Shaping a minibinder against a Gordonia crystallin domain protein

The target was a Streptomyces killer toxin-like beta/gamma crystallin domain-containing protein from Gordonia amarae.

Target sequence: MSNRITRLKRAAVLGTAGLLAAGTVALGGGATAQAYPYDGFPGGRYCVSQNVIKAETNASQVLICRVPGSSQYVYKGKGKRNGLWVTIWNVNRYGNTFWAYNNGYSYRISPANLTIRNPQGAVISREYWWYYRQSGW

Its site spanned loops carrying Tyr38, Arg45, Val48, Ser49, Val67, Pro68 and Trp89, and strands carrying Val74, Lys76 and Thr87.

The starting design was a helical minibinder of 73 residues: DLNPSEKLSEEMFDFILTTMQDGDTAELVKKIVEKYYKSKGFKSEEEFLKFLKKNPKELAKFFKKFIKELKKQ

A model of the two together, with the target as the first chain:
């Protein structure tokens, strides 16, 4: 069985741009604050490797995690409106900015904001962090 | 304590295990792992993981393919 349905469910996007969020994802309700070796959001998701970015807007929670032994990263994001988490493996870093790509949508994570573009390249959301922490590259 | 090479191998292995157990990623990761171990003639996931843990070079080879496959999603 391919990722046909999983990809559509994972197309749920963060914040106000989470317009694709018609997901069947289970309720977020993980354990309370657990002392993991890697950072994350209590009651939500955690990096399973070194955390590089932990950031939050009124509409979104975002993690960037470094894949061991490589210059590869993984993005985990939550749209607060629908409560859905998405994991994006196609992530590239350019300086202080990360780009994650999923189903033609792009998610640019810069120190100032999260910018989401649709497959046509139009900005459909720009969300400014009220919490932003970088803890390595 | 582990030297840097041994620490990296342990981190790679732990990453595979953790992503297989993480509800967010487990279904996809288990399918990738299963496809690979069957193609290599292993009888089970457990047998394959034990092999990887004992063979750092093979773990590194698999890890490159593993990440490449994940990025296609």
């Amino acid at each position: 069985m391919s990722n046909r349905i999983t990809r559509l469910k994972r197309a749920a996007v963060l914040g106000t741009a989470g317009l694709l969020a018609a997901g069947t994802v289970a309720l977020g309700g993980g354990a309370t604050a657990q002392a993991y070796p890697y950072d994350g959001f209590p009651g939500g998701r955690y990096c399973v490797s070194q955390n590089v970015i932990k950031a939050e807007t009124n509409a979104s929670q975002v993690l960037i995690c470094r894949v061991p032994g490589s210059s590869q990263y993984v993005y985990k994001g939550k749209g607060k409106r629908n409560g859905l988490w998405v994991t994006i493996w196609n992530v590239n870093r350019y300086g202080n900015t990360f780009w994650a790509y999923n189903n033609g949508y792009s998610y640019r994570i810069s120190p100032a904001n999260l910018t989401i573009r649709n497959p046509q390249g139009a900005v459909i959301s720009r969300e400014y962090w009220w919490y932003y922490r970088q803890s390595g590259w | 304590d582990l030297n840097p090479s041994e620490k990296l191998s342990e981190e790679m292995f732990d990453f595979i295990l953790t992503t297989m157990q993480d509800g967010d990623t487990a279904e996809l990761v288990k399918k990738i792992v299963e496809k690979y171990y069957k193609s290599k003639g292993f009888k089970s996931e457990e047998e394959f993981l034990k092999f990887l843990k004992k063979n750092p070079k093979e773990l590194a080879k698999f890890f490159k393919k593993f990440i490449k496959e994940l990025k296609k999603q």

The binder's first helix laid Phe15 among the target's Val48, Val67, Pro68 and Trp89. The following loop paired Asp22 and Asp24 with the target's Lys76, while the fourth helix brought Phe63 and Ile67 to Val67 and Leu70 to Trp89. Every structure and outcome here came from computer prediction, with nothing measured in a lab. Each variant was built on the running best and compared with it.

The first variant, leucine 2 to methionine with glutamate 10 to glutamine, was predicted to enhance affinity and became the running best. Neither position held a steady contact before or after, so direct contacts did not explain the gain. The binder shifted, bringing its Phe15 to the target's Val74 and its Thr19 to Trp89.

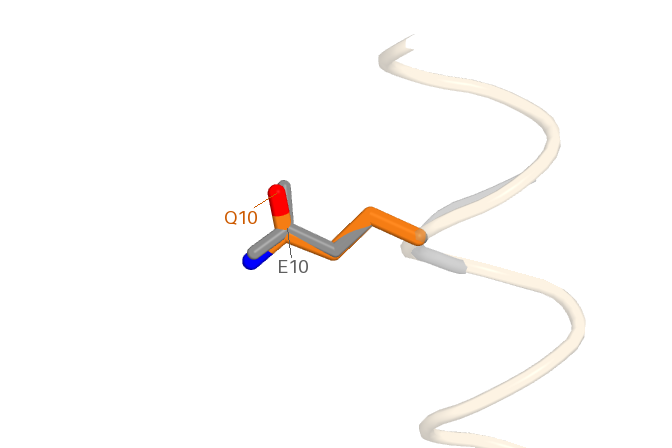
Glutamate 10 to glutamine, with the old binder overlaid and no target residue near enough to draw; close-ups show old side chains in gray, new ones in orange and target residues in blue. In every panel, a dashed line is a polar contact in that particular model; the description keeps to bonds found in a majority of the models.

Threonine 18 to arginine with threonine 19 to tryptophan looked like a big step backward in the prediction. Arg18 still met the target's Val48, while Trp19 spread beyond Trp89 to Val48, Val74, Lys76 and Thr87. The binder's Phe15 lost Val74, so the new ring may have crowded it, and arginine may have been unwelcome near the target's positive charges.

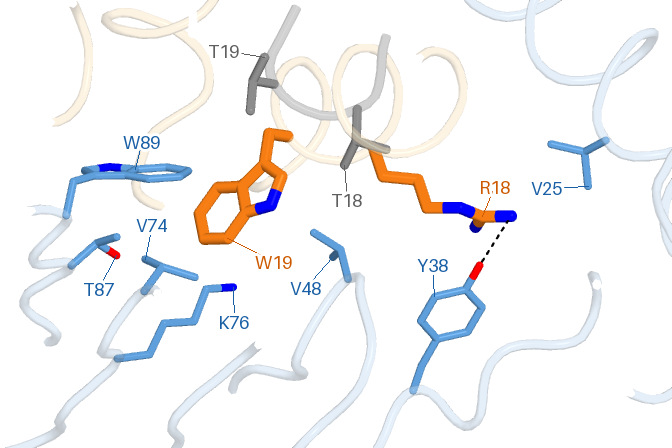
Threonine 18 to arginine and threonine 19 to tryptophan, with the target's Val48, Val74, Lys76 and Trp89.

The binder was next altered by leucine 8 to phenylalanine and leucine 17 to valine, and its predicted grip loosened sharply. Phe8 kept leucine's partners, the target's Pro68 and Gly69, but Val17 no longer reached the target's Ala21. Valine favors helices less than leucine does, which may have contributed.

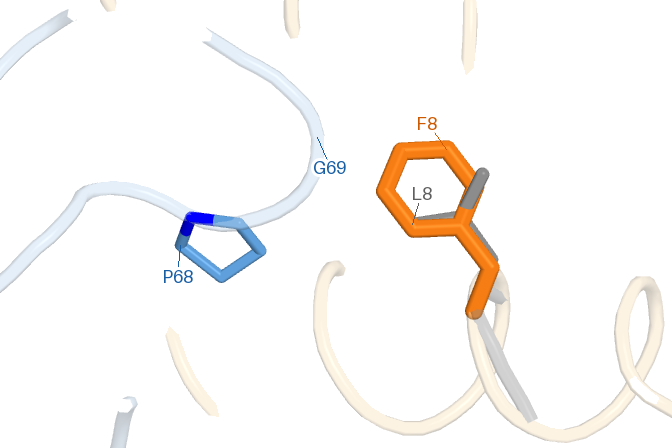
Leucine 8 to phenylalanine beside the target's Pro68 and Gly69, with the old binder overlaid.

With aspartate 14 to tryptophan and leucine 70 to valine, predicted binding became much looser. Asp14 had hydrogen-bonded to the target's Tyr38 and rested against Val48, whereas tryptophan found no lasting partner. Val70 still touched the target's Trp89, making the lost hydrogen bond the more visible suspect.

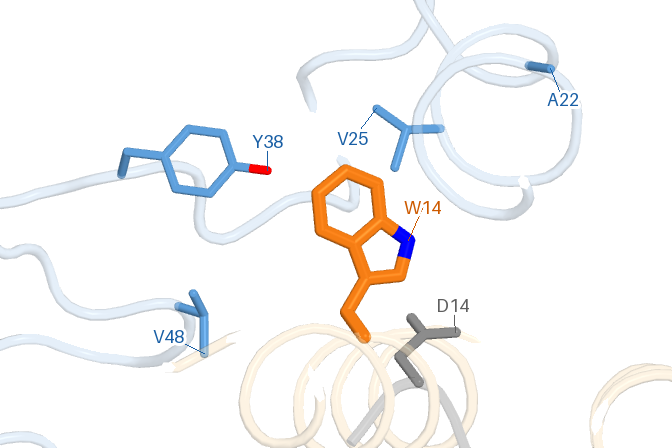
Aspartate 14 to tryptophan near the target's Tyr38 and Val48.

The variant with aspartate 14 to asparagine and glycine 23 to proline reduced predicted affinity. Pro23 reached the target's Arg45, but Asn14, despite its similar size, lost both Tyr38 and Val48. Aspartate's charge may have made it the better acceptor for the tyrosine hydroxyl, though proline could also have strained the binder's loop.

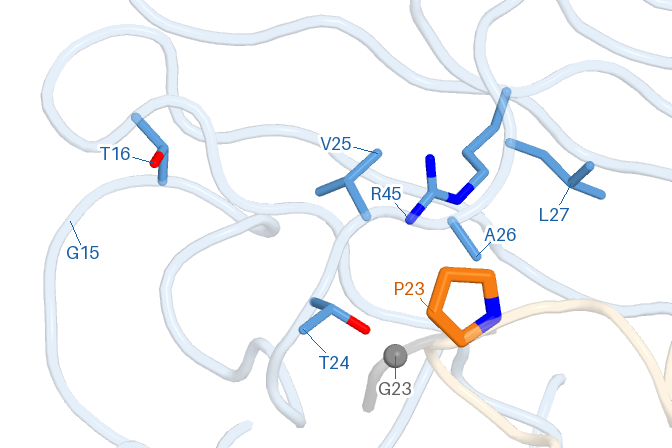
Glycine 23 to proline, with the target's Gly15, Thr16 and Arg45.

Phenylalanine 63 to leucine with leucine 70 to glutamine looked like a step backward for predicted binding. Gln70 added a hydrogen bond to the target's Trp89, but Leu63 kept only Val67 and let go of Pro68. Aromatic rings stack well on proline, and leucine perhaps could not cover the same surface.

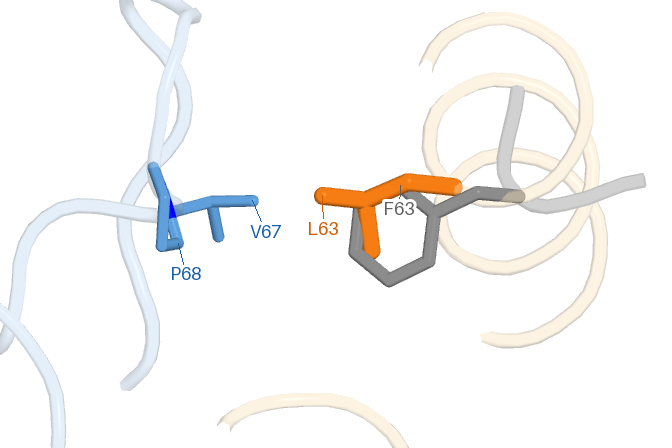
Phenylalanine 63 to leucine beside the target's Val67 and Pro68.

Changing glutamate 11 to glutamine and threonine 25 to valine tightened the modelled grip greatly, and this became the running best. Gln11 added the target's Ser49 to its Pro68 contact, and the nonpolar Val25 traded Thr87 for Trp89. The binder's Asp14 also settled against Tyr38, and its Asp22 against Arg45. Either change could have driven the gain.

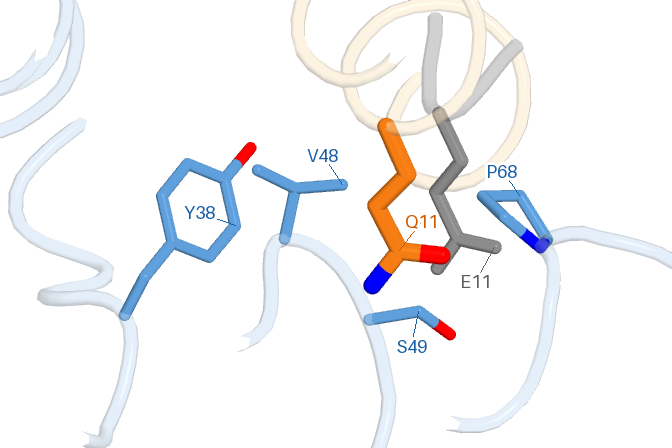
Glutamate 11 to glutamine, with the target's Tyr38, Ser49 and Pro68.

When glutamine 11 to glutamate and isoleucine 67 to valine were introduced, predicted binding was far looser. Glu11 lost the target's Ser49, and the binder's Asp14 came away from Tyr38. The binder's Val67 still met the target's Val67 and added Gln72, but the shorter side chain may have seated the helix differently.

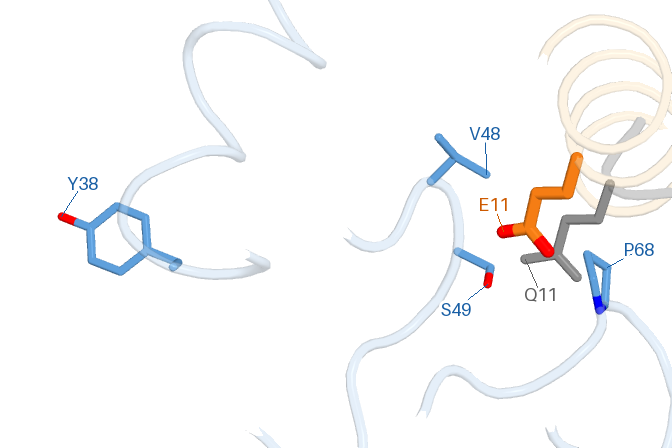
Glutamine 11 to glutamate near the target's Ser49 and Pro68.

The next variant combined glutamine 11 to glutamate, leucine 17 to isoleucine, valine 25 to threonine and isoleucine 67 to valine, and strongly reduced predicted affinity. Thr25 touched the target's Thr87 and Trp89, while position 17 stayed out of steady contact. Ser49 and Tyr38 were lost as before, casting suspicion on the changes the two variants shared.

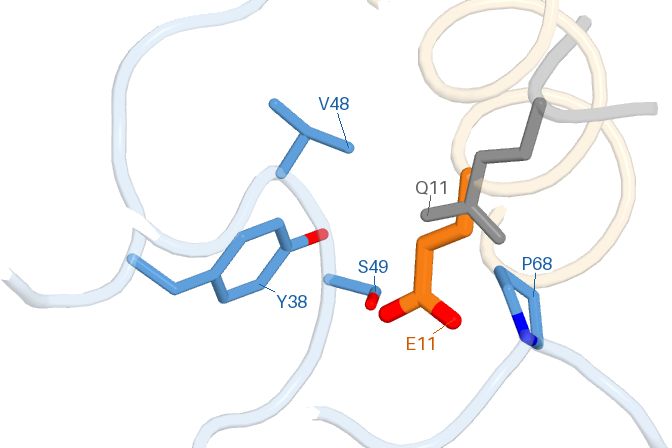
Glutamine 11 to glutamate, with the target's Tyr38, Val48, Ser49 and Pro68.

Glutamine 21 to valine with phenylalanine 63 to lysine looked like a major setback in the model. Gln21 had lain against the target's Leu20, and Phe63 against Val67 and Pro68. The variant could not be placed reliably, so its contacts were unknown, but a charged lysine seemed a poor match for that nonpolar patch.

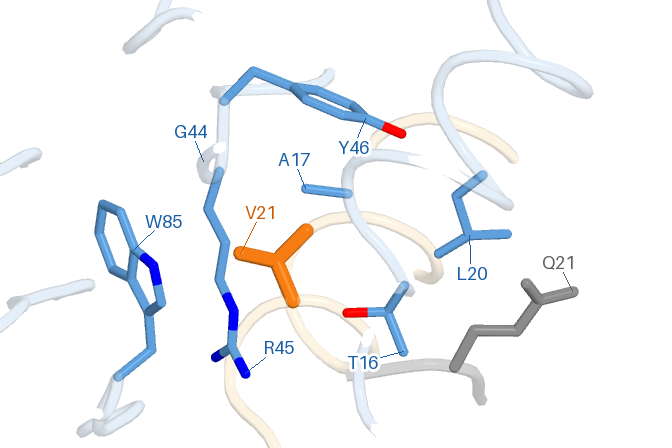
Glutamine 21 to valine, overlaid on the earlier pose near the target's Leu20, Arg45 and Tyr46.

The binder was then given glycine 23 to glutamate and leucine 70 to methionine, which left its predicted grip about as it was, so neither was kept. Glu23 only grazed the target's Arg45, as glycine had. Methionine, flexible and nonpolar, took leucine's place against the target's Trp89.

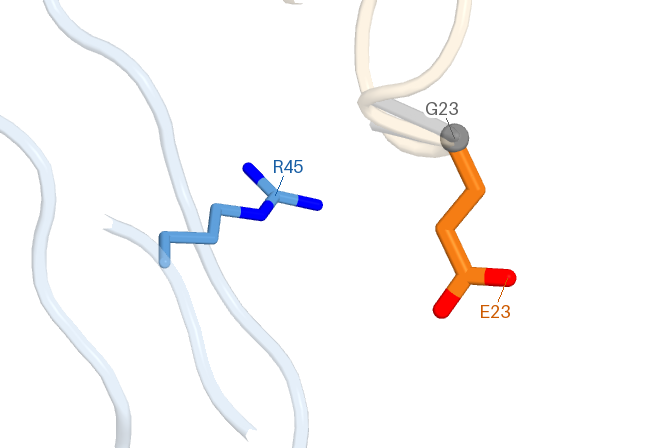
Glycine 23 to glutamate near the target's Arg45, with the old binder overlaid.

Introducing aspartate 22 to threonine and lysine 53 to proline gave much looser predicted binding. No trustworthy pose emerged. Asp22 had formed a salt bridge with the target's Arg45, which neutral threonine could not replace. Lys53 had made no steady contact, but proline there might have disrupted the binder's third helix.

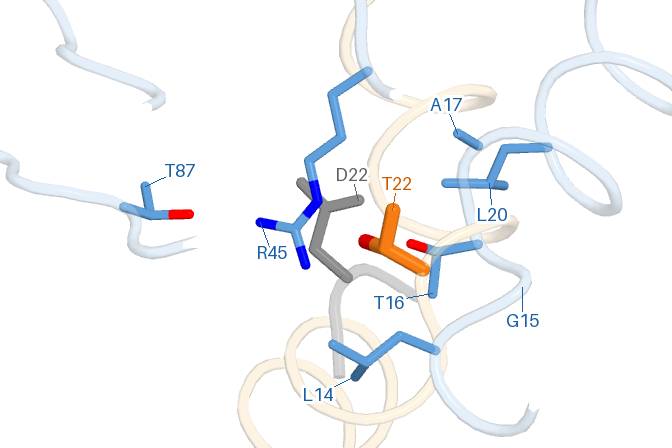
Aspartate 22 to threonine, overlaid on the earlier pose near the target's Arg45 and Thr87.

The variant carrying glutamine 11 to glutamate, aspartate 22 to glutamate, valine 25 to threonine and leucine 70 to methionine enhanced predicted affinity and became the running best. The longer Glu22 formed salt bridges with both Arg45 and Lys76 of the target, a plausible but unisolated source of the gain. Thr25 returned to Thr87, and Met70 lay against Trp89. Glu11 now hydrogen-bonded to Ser49, suggesting that the earlier losses with glutamate there owed more to shortening the binder's Ile67.

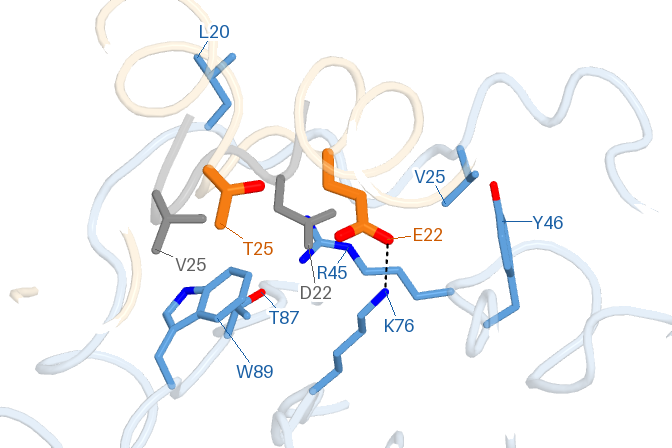
Aspartate 22 to glutamate and valine 25 to threonine, with the target's Arg45, Lys76, Thr87 and Trp89.

Glutamate 22 to proline with phenylalanine 63 to leucine looked like a long step backward in the prediction. Pro22 gave up the salt bridges to the target's Arg45 and Lys76, and Leu63 again lost Pro68. The binder adopted a different pose, perhaps because both its charged and nonpolar holds had weakened.

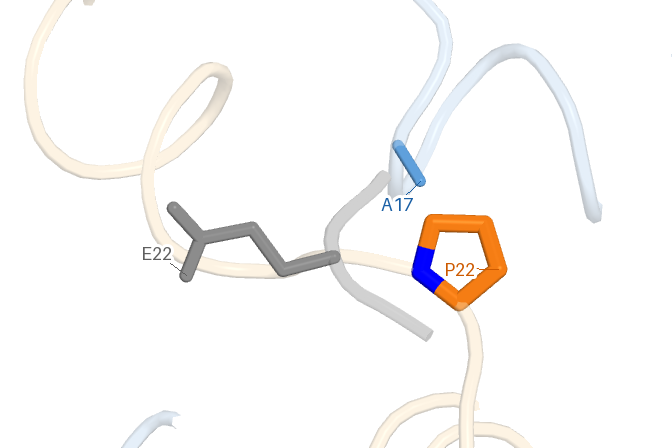
Glutamate 22 to proline near the target's Ala17, with the old binder overlaid.

The binder was altered by aspartate 14 to glutamate, phenylalanine 15 to histidine, glutamine 21 to glutamate and glutamate 22 to tryptophan, and its predicted grip loosened severely. The model could not position it with confidence. Gln21 had only skimmed the target, but the other changes lengthened Tyr38's partner, put a polar ring in the central nonpolar patch and removed the acid facing Arg45 and Lys76. Any of these could have hurt.

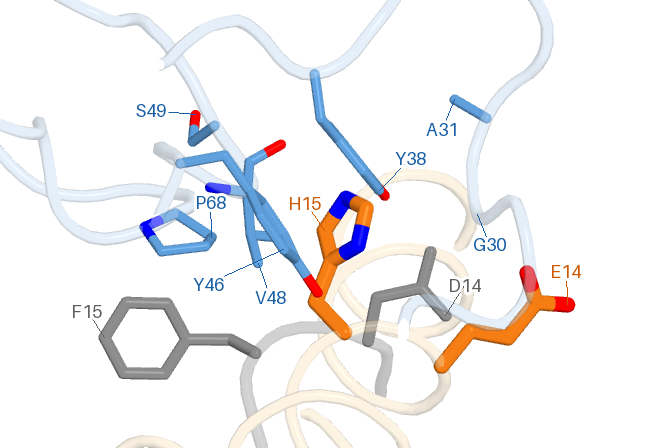
Phenylalanine 15 to histidine and aspartate 14 to glutamate, overlaid on the earlier pose near the target's Tyr38, Val48 and Pro68.

With glutamate 11 to glutamine and methionine 12 to tyrosine, predicted binding held about steady, and the running best stood. Gln11 still touched the target's Ser49 and Pro68, without the hydrogen bond. Tyr12 leaned on Pro68, which methionine had merely brushed, while the binder's Phe15 lost Val74. These differences may have cancelled out.

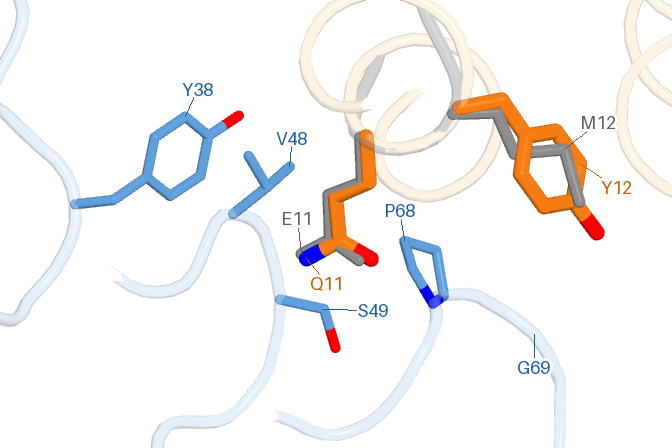
Glutamate 11 to glutamine and methionine 12 to tyrosine near the target's Ser49 and Pro68, with the old binder overlaid.

The variant with lysine 7 to isoleucine and methionine 12 to isoleucine reduced predicted affinity. Lysine's long chain had lain against the target's Tyr36, a contact isoleucine did not keep, and position 12 still only brushed Pro68. The binder's Phe15 and Thr19 also slipped off Val74 and Trp89 respectively, suggesting a less snug first helix.

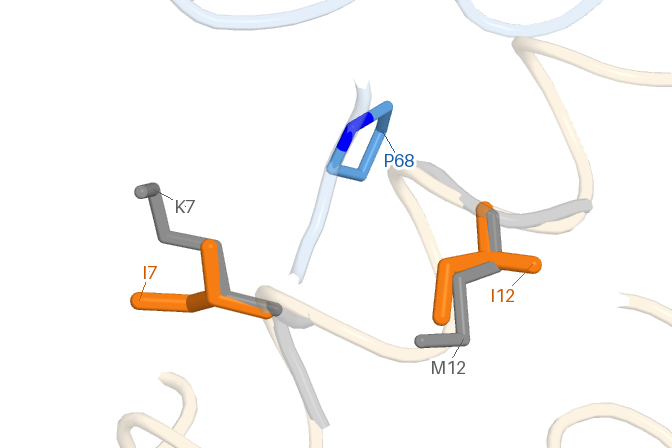
Lysine 7 to isoleucine and methionine 12 to isoleucine near the target's Pro68, with the old binder overlaid.

The best design overall was therefore the variant that introduced Glu22. It differed from the start by leucine 2 to methionine, glutamate 10 to glutamine, aspartate 22 to glutamate and leucine 70 to methionine. It was predicted to bind far better than the start, with a confidently modelled interface.

Final sequence: DMNPSEKLSQEMFDFILTTMQEGDTAELVKKIVEKYYKSKGFKSEEEFLKFLKKNPKELAKFFKKFIKEMKKQ

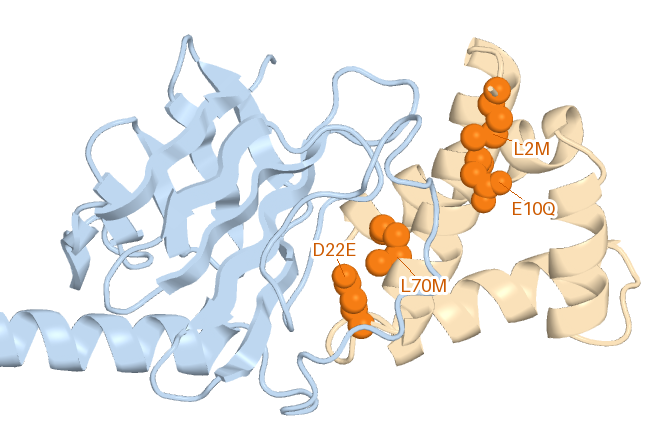
The final complex, with the target in pale blue, the binder in pale orange and side chains that differ from the start as orange spheres.

For this target, the predictions favored a nonpolar center with acidic flanks, though changes always came in groups, so each position's role was an inference. The center took the binder's Phe15 among the target's Val48, Val67, Pro68, Val74 and Trp89. It was supported by an aromatic Phe63 over Val67 and Pro68, Leu8 on Pro68, isoleucine at 67, and leucine or methionine at 70 against Trp89.

Around it, the predictions favored the binder's Asp14 for the target's Tyr38, glutamate or glutamine at 11 for Ser49, and Lys7 along Tyr36. They also favored Glu22 between Arg45 and Lys76, with the never-varied Asp24 beside Arg45 and Thr87. Predicted binding suffered in variants that put bulky residues at 18 and 19, removed the acid at 14 or 22, replaced either central phenylalanine or shortened Ile67.